# Mutating a minibinder against an ABM domain-containing protein

The target is an ABM domain-containing protein.

Target sequence: MSTDNNQIILNIRFKIKPGKKEAFRESLFAMISNFKSEPAFVNAIVSDDLDHSDDLVIYEIWQGTRESWVQHELTKPYRAEYEGALTNLIDDRIVSWLEPVGEWGSTLTNVRQ

Starting binder sequence: SAAFREYRARRLDELEREIYEIQRIKDPEEMARKMPEFKRRAERVIEELEREEEEARRRAAGR

All structures and binding outcomes here are computer predictions, not measurements.

## Variant 1: E50R

E50R is predicted to leave binding about the same. Binder position 50 lies in helix 2 and makes no lasting contact with the target as either Glu or Arg, which probably explains why reversing its charge matters so little. Elsewhere, binder Met35 loses its contact with target Thr75, at no evident cost. The starting design remains the template, meaning the best design so far, on which the next variant is built and against which it is judged.

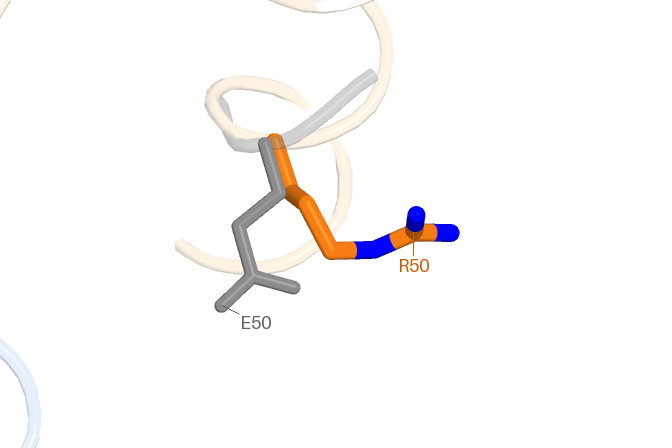
E50R is shown with the old side chain in gray and the new one in orange; target residues, blue in these close-ups, are too distant to appear. Each close-up shows one of several predicted models, with close polar atoms joined by dashes; the discussion ignores those that don't recur across predictions.

## Variant 2: Y20L

Y20L is predicted to impair binding. In the template, Tyr20 of binder helix 1 rests against target Leu74, Glu83 and Arg93. With Leu, the model cannot place the binder reliably. A tyrosine offers both a broad ring and a polar tip, and the shorter, wholly nonpolar leucine may be unable to span this mixed surface. Tyr20 stays.

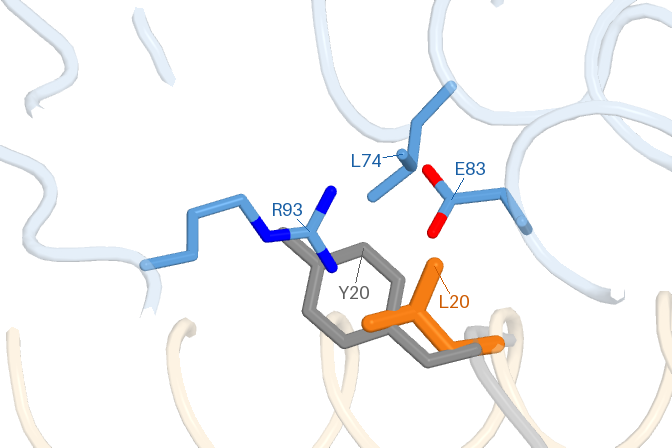
Y20L is shown with target Leu74, Glu83 and Arg93.

## Variant 3: M31R

M31R is predicted to improve binding greatly. In binder helix 2, both the old Met and the new Arg lie against target Ala80. The gains appear on helix 1: binder Gln23 adds a hydrogen bond to the backbone of target Lys76, and binder Arg24 comes into contact with target Glu83.

Arginine keeps a long, flexible stem while adding a charged tip that is comfortable in water. It may let this end of the binder settle more closely, although its own contact does not explain so large a gain. M31R enters the template.

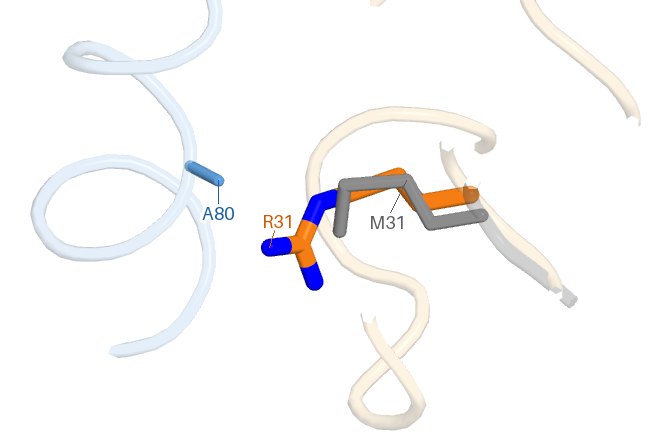
M31R is shown with target Ala80.

## Variant 4: L12F + Q23L

With L12F + Q23L, predicted binding is severely impaired. Both sites are in binder helix 1. Phe12 lies against target Arg66 and Glu67, as Leu12 did. Leu23 retains the contacts of Gln23 with target Ala80 and Glu83 and adds Arg79, but its side chain cannot hydrogen bond to the backbone of Leu74 and Lys76. Either the bulkier ring or the missing bonds could be responsible, and this variant alone cannot separate them. Neither mutation is kept.

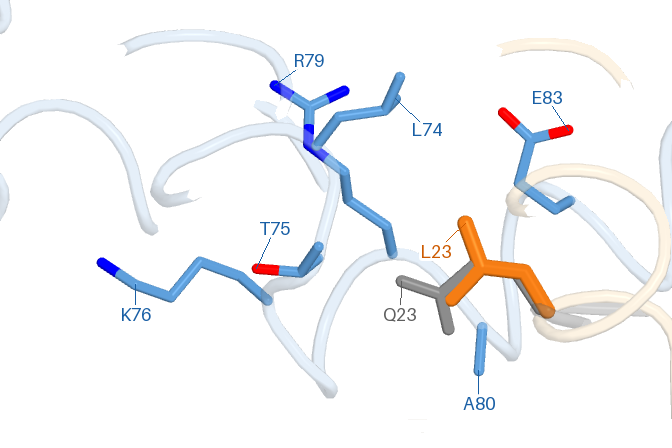
Q23L is shown with target Leu74, Thr75, Lys76, Arg79, Ala80 and Glu83.

## Variant 5: R31W

R31W is predicted to impair binding sharply. Binder Arg31 touches target Ala80, whereas the Trp variant has no dependable docking position. Met and Arg, both slender and flexible, are accommodated here, so the wide, rigid indole may simply fit poorly. The template retains Arg31.

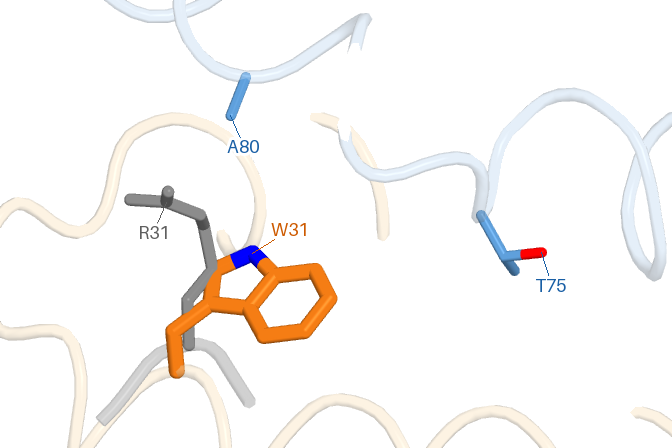
R31W, laid onto the template's pose, is shown with target Thr75 and Ala80.

## Variant 6: E16M + Y20N

A large impairment of binding is predicted for E16M + Y20N. In the template, binder Glu16 forms a salt bridge with target Arg66 and lies against Val70, Leu74 and Trp97. One helical turn along, binder Tyr20 covers target Leu74, Glu83 and Arg93. Met removes the charge and Asn removes the ring, and the variant's placement becomes uncertain. Both losses plausibly matter, but their shares are unknown. The pair is discarded.

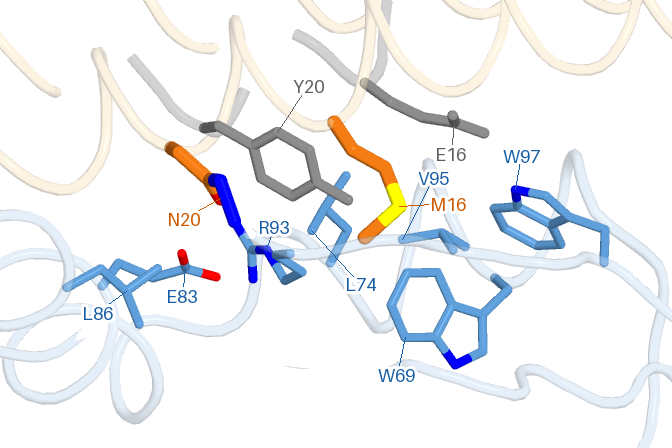
E16M + Y20N is shown with target residues including Leu74, Glu83, Arg93 and Trp97.

## Variant 7: Q23D + M35E

Q23D + M35E is predicted to impair binding heavily. Binder Gln23 normally bonds to the backbone of target Leu74 and Lys76, while Met35 in binder helix 2 touches Thr75. No trustworthy arrangement emerges for the variant. Asp23 would put a negative charge near target Glu83, and Glu35 would replace a nonpolar contact with a group that is costly to shield from water. Either could be harmful, and the template is unchanged.

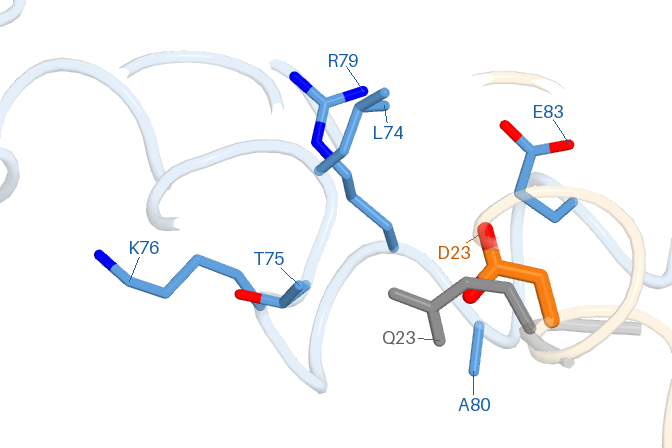
Q23D, laid onto the template's pose, is shown with target residues including Leu74, Lys76, Ala80 and Glu83.

## Variant 8: R24E

The prediction for R24E is impaired binding. Arg24 of binder helix 1 touches target Glu83 but also sits near the positive Arg93, so reversing its charge could in principle relieve a repulsion. Yet Glu24 only grazes target Glu83 and Gly84. The likely lesson is that reaching Glu83 with a complementary charge matters more than avoiding Arg93. Arg24 is retained.

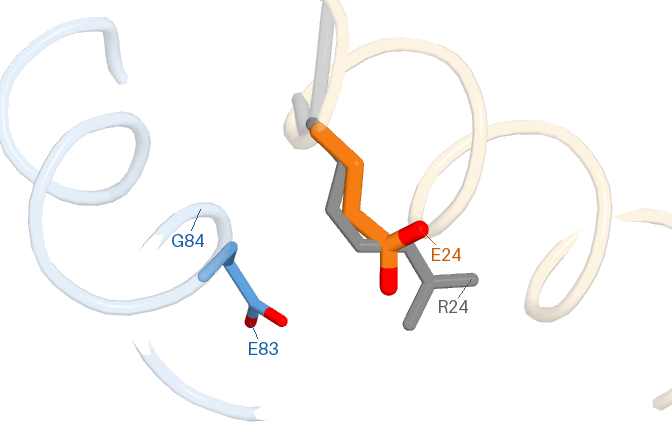
R24E is shown with target Glu83 and Gly84.

## Variant 9: I19L + R24Y

I19L + R24Y is predicted to impair binding greatly. Ile19 of binder helix 1 fits against target Leu74 and Thr75, and binder Arg24 meets Glu83. After the mutations, the model is unsure where the binder sits. Leu preserves the nonpolar character at 19 but moves the branch point, while Tyr removes the positive charge at 24. The loss cannot be assigned to either alone, and both are dropped.

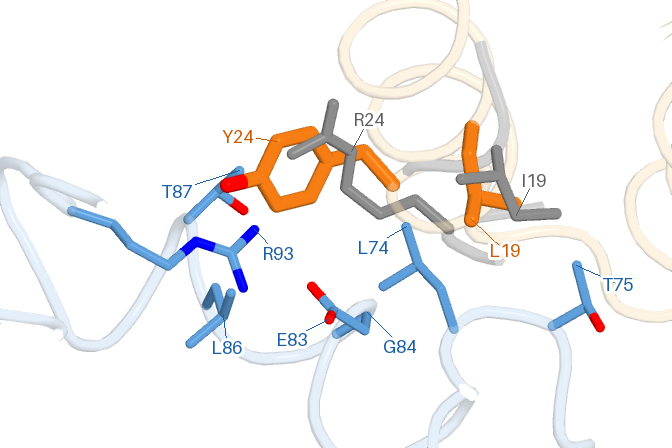
I19L + R24Y is shown with target residues including Leu74, Thr75, Glu83 and Arg93.

## Variant 10: I19K

For I19K, the model predicts a steep impairment of binding. Binder Ile19 supplies a compact hydrocarbon surface to target Leu74 and Thr75, and the Lys variant finds no convincing bound position. The site probably favors the shape and nonpolar character of isoleucine over a long, charged chain. Ile19 stays.

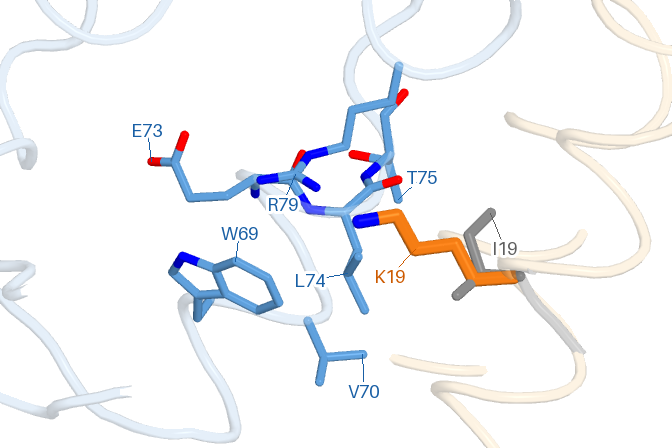
I19K, laid onto the template's pose, is shown with target residues including Val70, Leu74 and Thr75.

## Variant 11: F38A

F38A is predicted to improve binding. Phe38 in binder helix 2 leans on target Thr75, while the small Ala makes no persistent target contact. The contacts therefore do not explain the gain. The ring may have crowded the target's Thr75 loop, or alanine may better support the binder's helix. F38A joins M31R in the template.

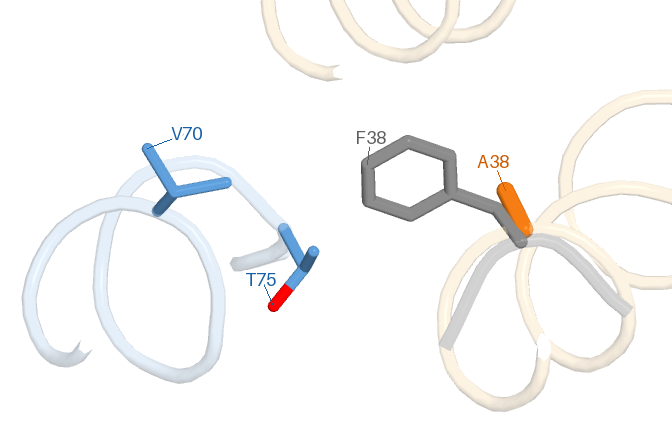
F38A is shown with target Val70 and Thr75.

## Variant 12: L15R + K39S

Binding is predicted to be impaired by L15R + K39S. In this template, Leu15 of binder helix 1 touches target Val70, and Lys39 of helix 2 lies against Thr75. Arg15 holds no regular contact, and the short Ser39 just brushes target Gln71. Each mutation gives up some packing, so either or both may account for the decline. Neither is carried forward.

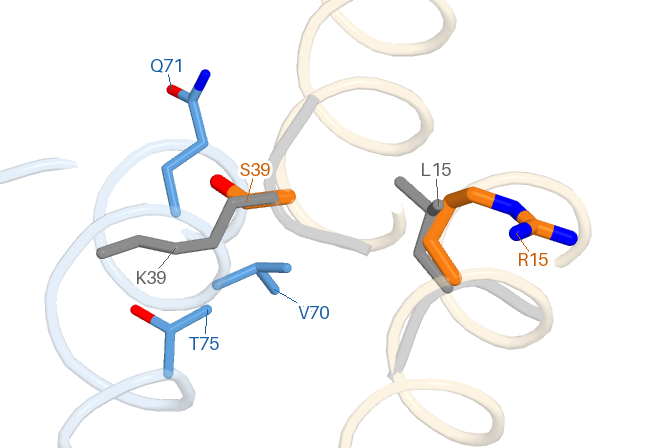
L15R + K39S is shown with target Val70, Gln71 and Thr75.

## Variant 13: Q23L

Q23L on its own leaves predicted binding essentially unchanged. As in variant 4, binder Leu23 gives up the hydrogen bonds to the backbone of target Leu74 and Lys76 and lies against Arg79, Ala80 and Glu83. Nonpolar packing apparently makes up for those bonds.

This points to L12F as the likelier cause of the loss in variant 4, although the template has since acquired F38A. With nothing gained, Gln23 remains.

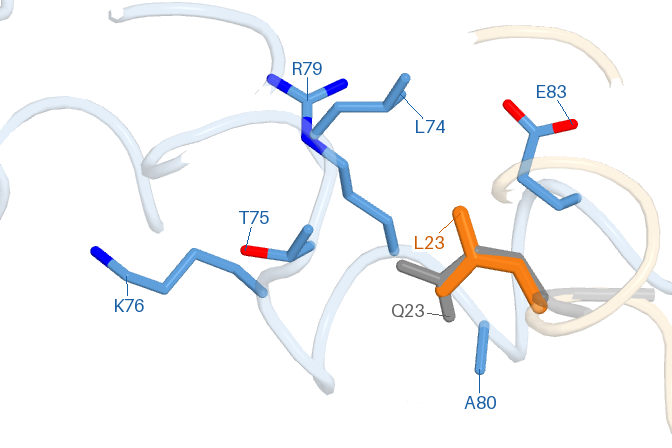
Q23L is shown with target Leu74, Thr75, Lys76, Arg79, Ala80 and Glu83.

## Variant 14: E16Y

E16Y is predicted to impair binding severely. Of the target residues that binder Glu16 meets, Tyr16 keeps only Leu74, losing the salt bridge to Arg66 and the contacts with Val70 and Trp97. Together with variant 6, this suggests that the site needs an acidic tip for Arg66 on a stem slim enough to lie among nonpolar neighbors. Glu16 is kept.

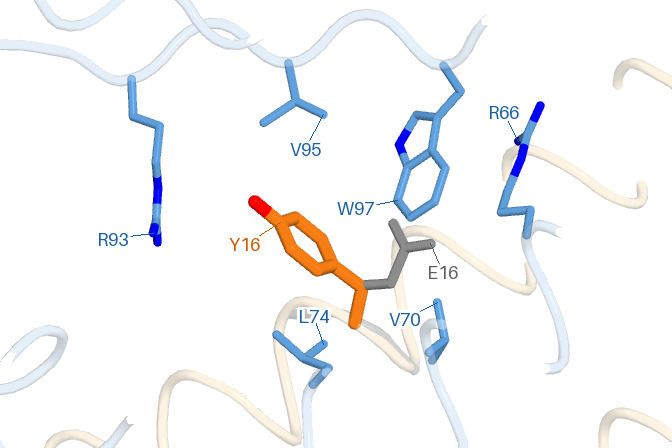
E16Y is shown with target residues including Arg66, Val70, Leu74 and Trp97.

## Variant 15: L12K + R24L

L12K + R24L brings a large predicted impairment of binding. In the template, binder Leu12 rests against target Arg66 and Glu67, and binder Arg24 now forms a salt bridge with Glu83. The variant cannot be docked with any certainty. Lys12 would place a positive charge near Arg66, and Leu24 cannot pair with an acid. Their separate effects are unresolved, and the template stands.

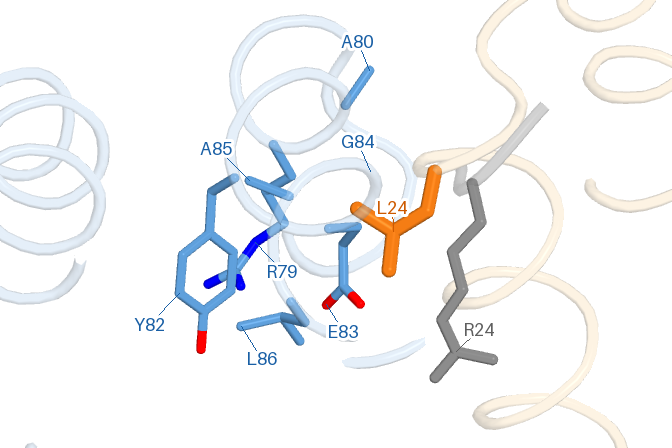
R24L, laid onto the template's pose, is shown with target residues including Ala80, Glu83 and Gly84.

## Variant 16: R8K + E50R

R8K + E50R is predicted to improve binding. Lys8 in binder helix 1 maintains the salt bridge that Arg8 made with target Glu67, and binder position 50 still has no stable target contact. The contacts offer no clear reason for the gain. E50R made little difference in variant 1, which hints at a role for R8K, but the template differed then and R8K is never tested alone. Both mutations are kept.

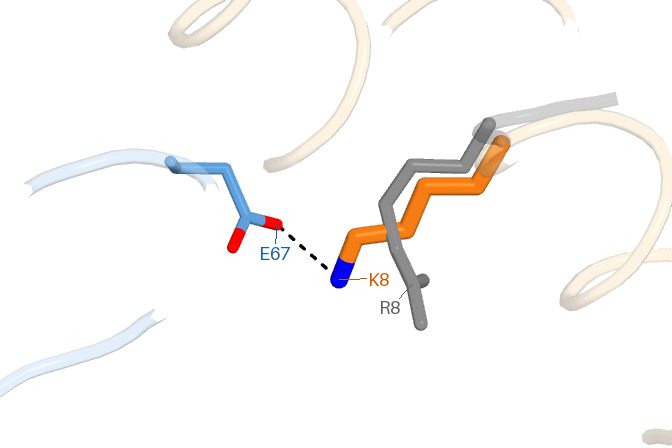
R8K is shown with target Glu67.

## The best design

Variant 16, carrying R8K + M31R + F38A + E50R, is the best overall. Its interface is modelled with confidence, and it is predicted to bind far better than the starting design.

Final binder sequence: SAAFREYKARRLDELEREIYEIQRIKDPEERARKMPEAKRRAERVIEELRREEEEARRRAAGR

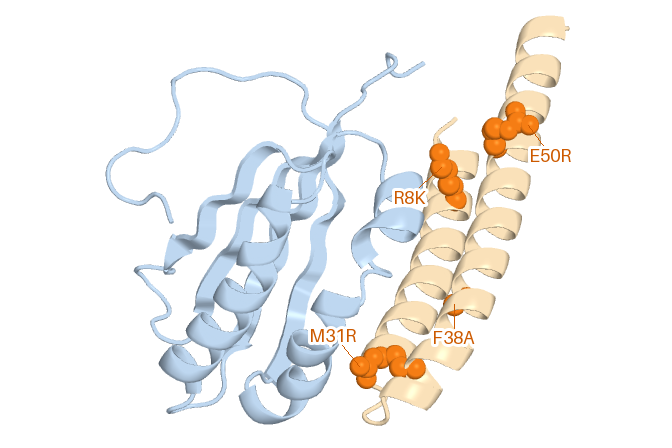
The final complex is shown with the target in pale blue, the binder in pale orange and the side chains that differ from the start as orange spheres.

## What this target wants from a binder

The predictions favor an interface carried mainly by binder helix 1. At its center, Glu16 pairs with target Arg66, nonpolar Ile19 meets Leu74 and Thr75, and aromatic Tyr20 spans Leu74, Glu83 and Arg93. Positive residues flank this center, with Lys8 facing target Glu67 and Arg24 facing Glu83. Binder position 23 accepts either hydrogen-bonding Gln or nonpolar Leu, while Leu seems the safest choice at 12.

On binder helix 2, the predictions favor a long, flexible Arg at 31 beside target Ala80 and a small Ala at 38. Met35 and Lys39 touch target Thr75, and Ile46 touches Glu67 and Gln71, but none of these binder positions is tested alone.

The changes to avoid, by these predictions, are losing the acid at binder position 16, putting a charge at 19, shrinking the ring at 20, reversing the charge at 24 and placing a bulky aromatic at 31.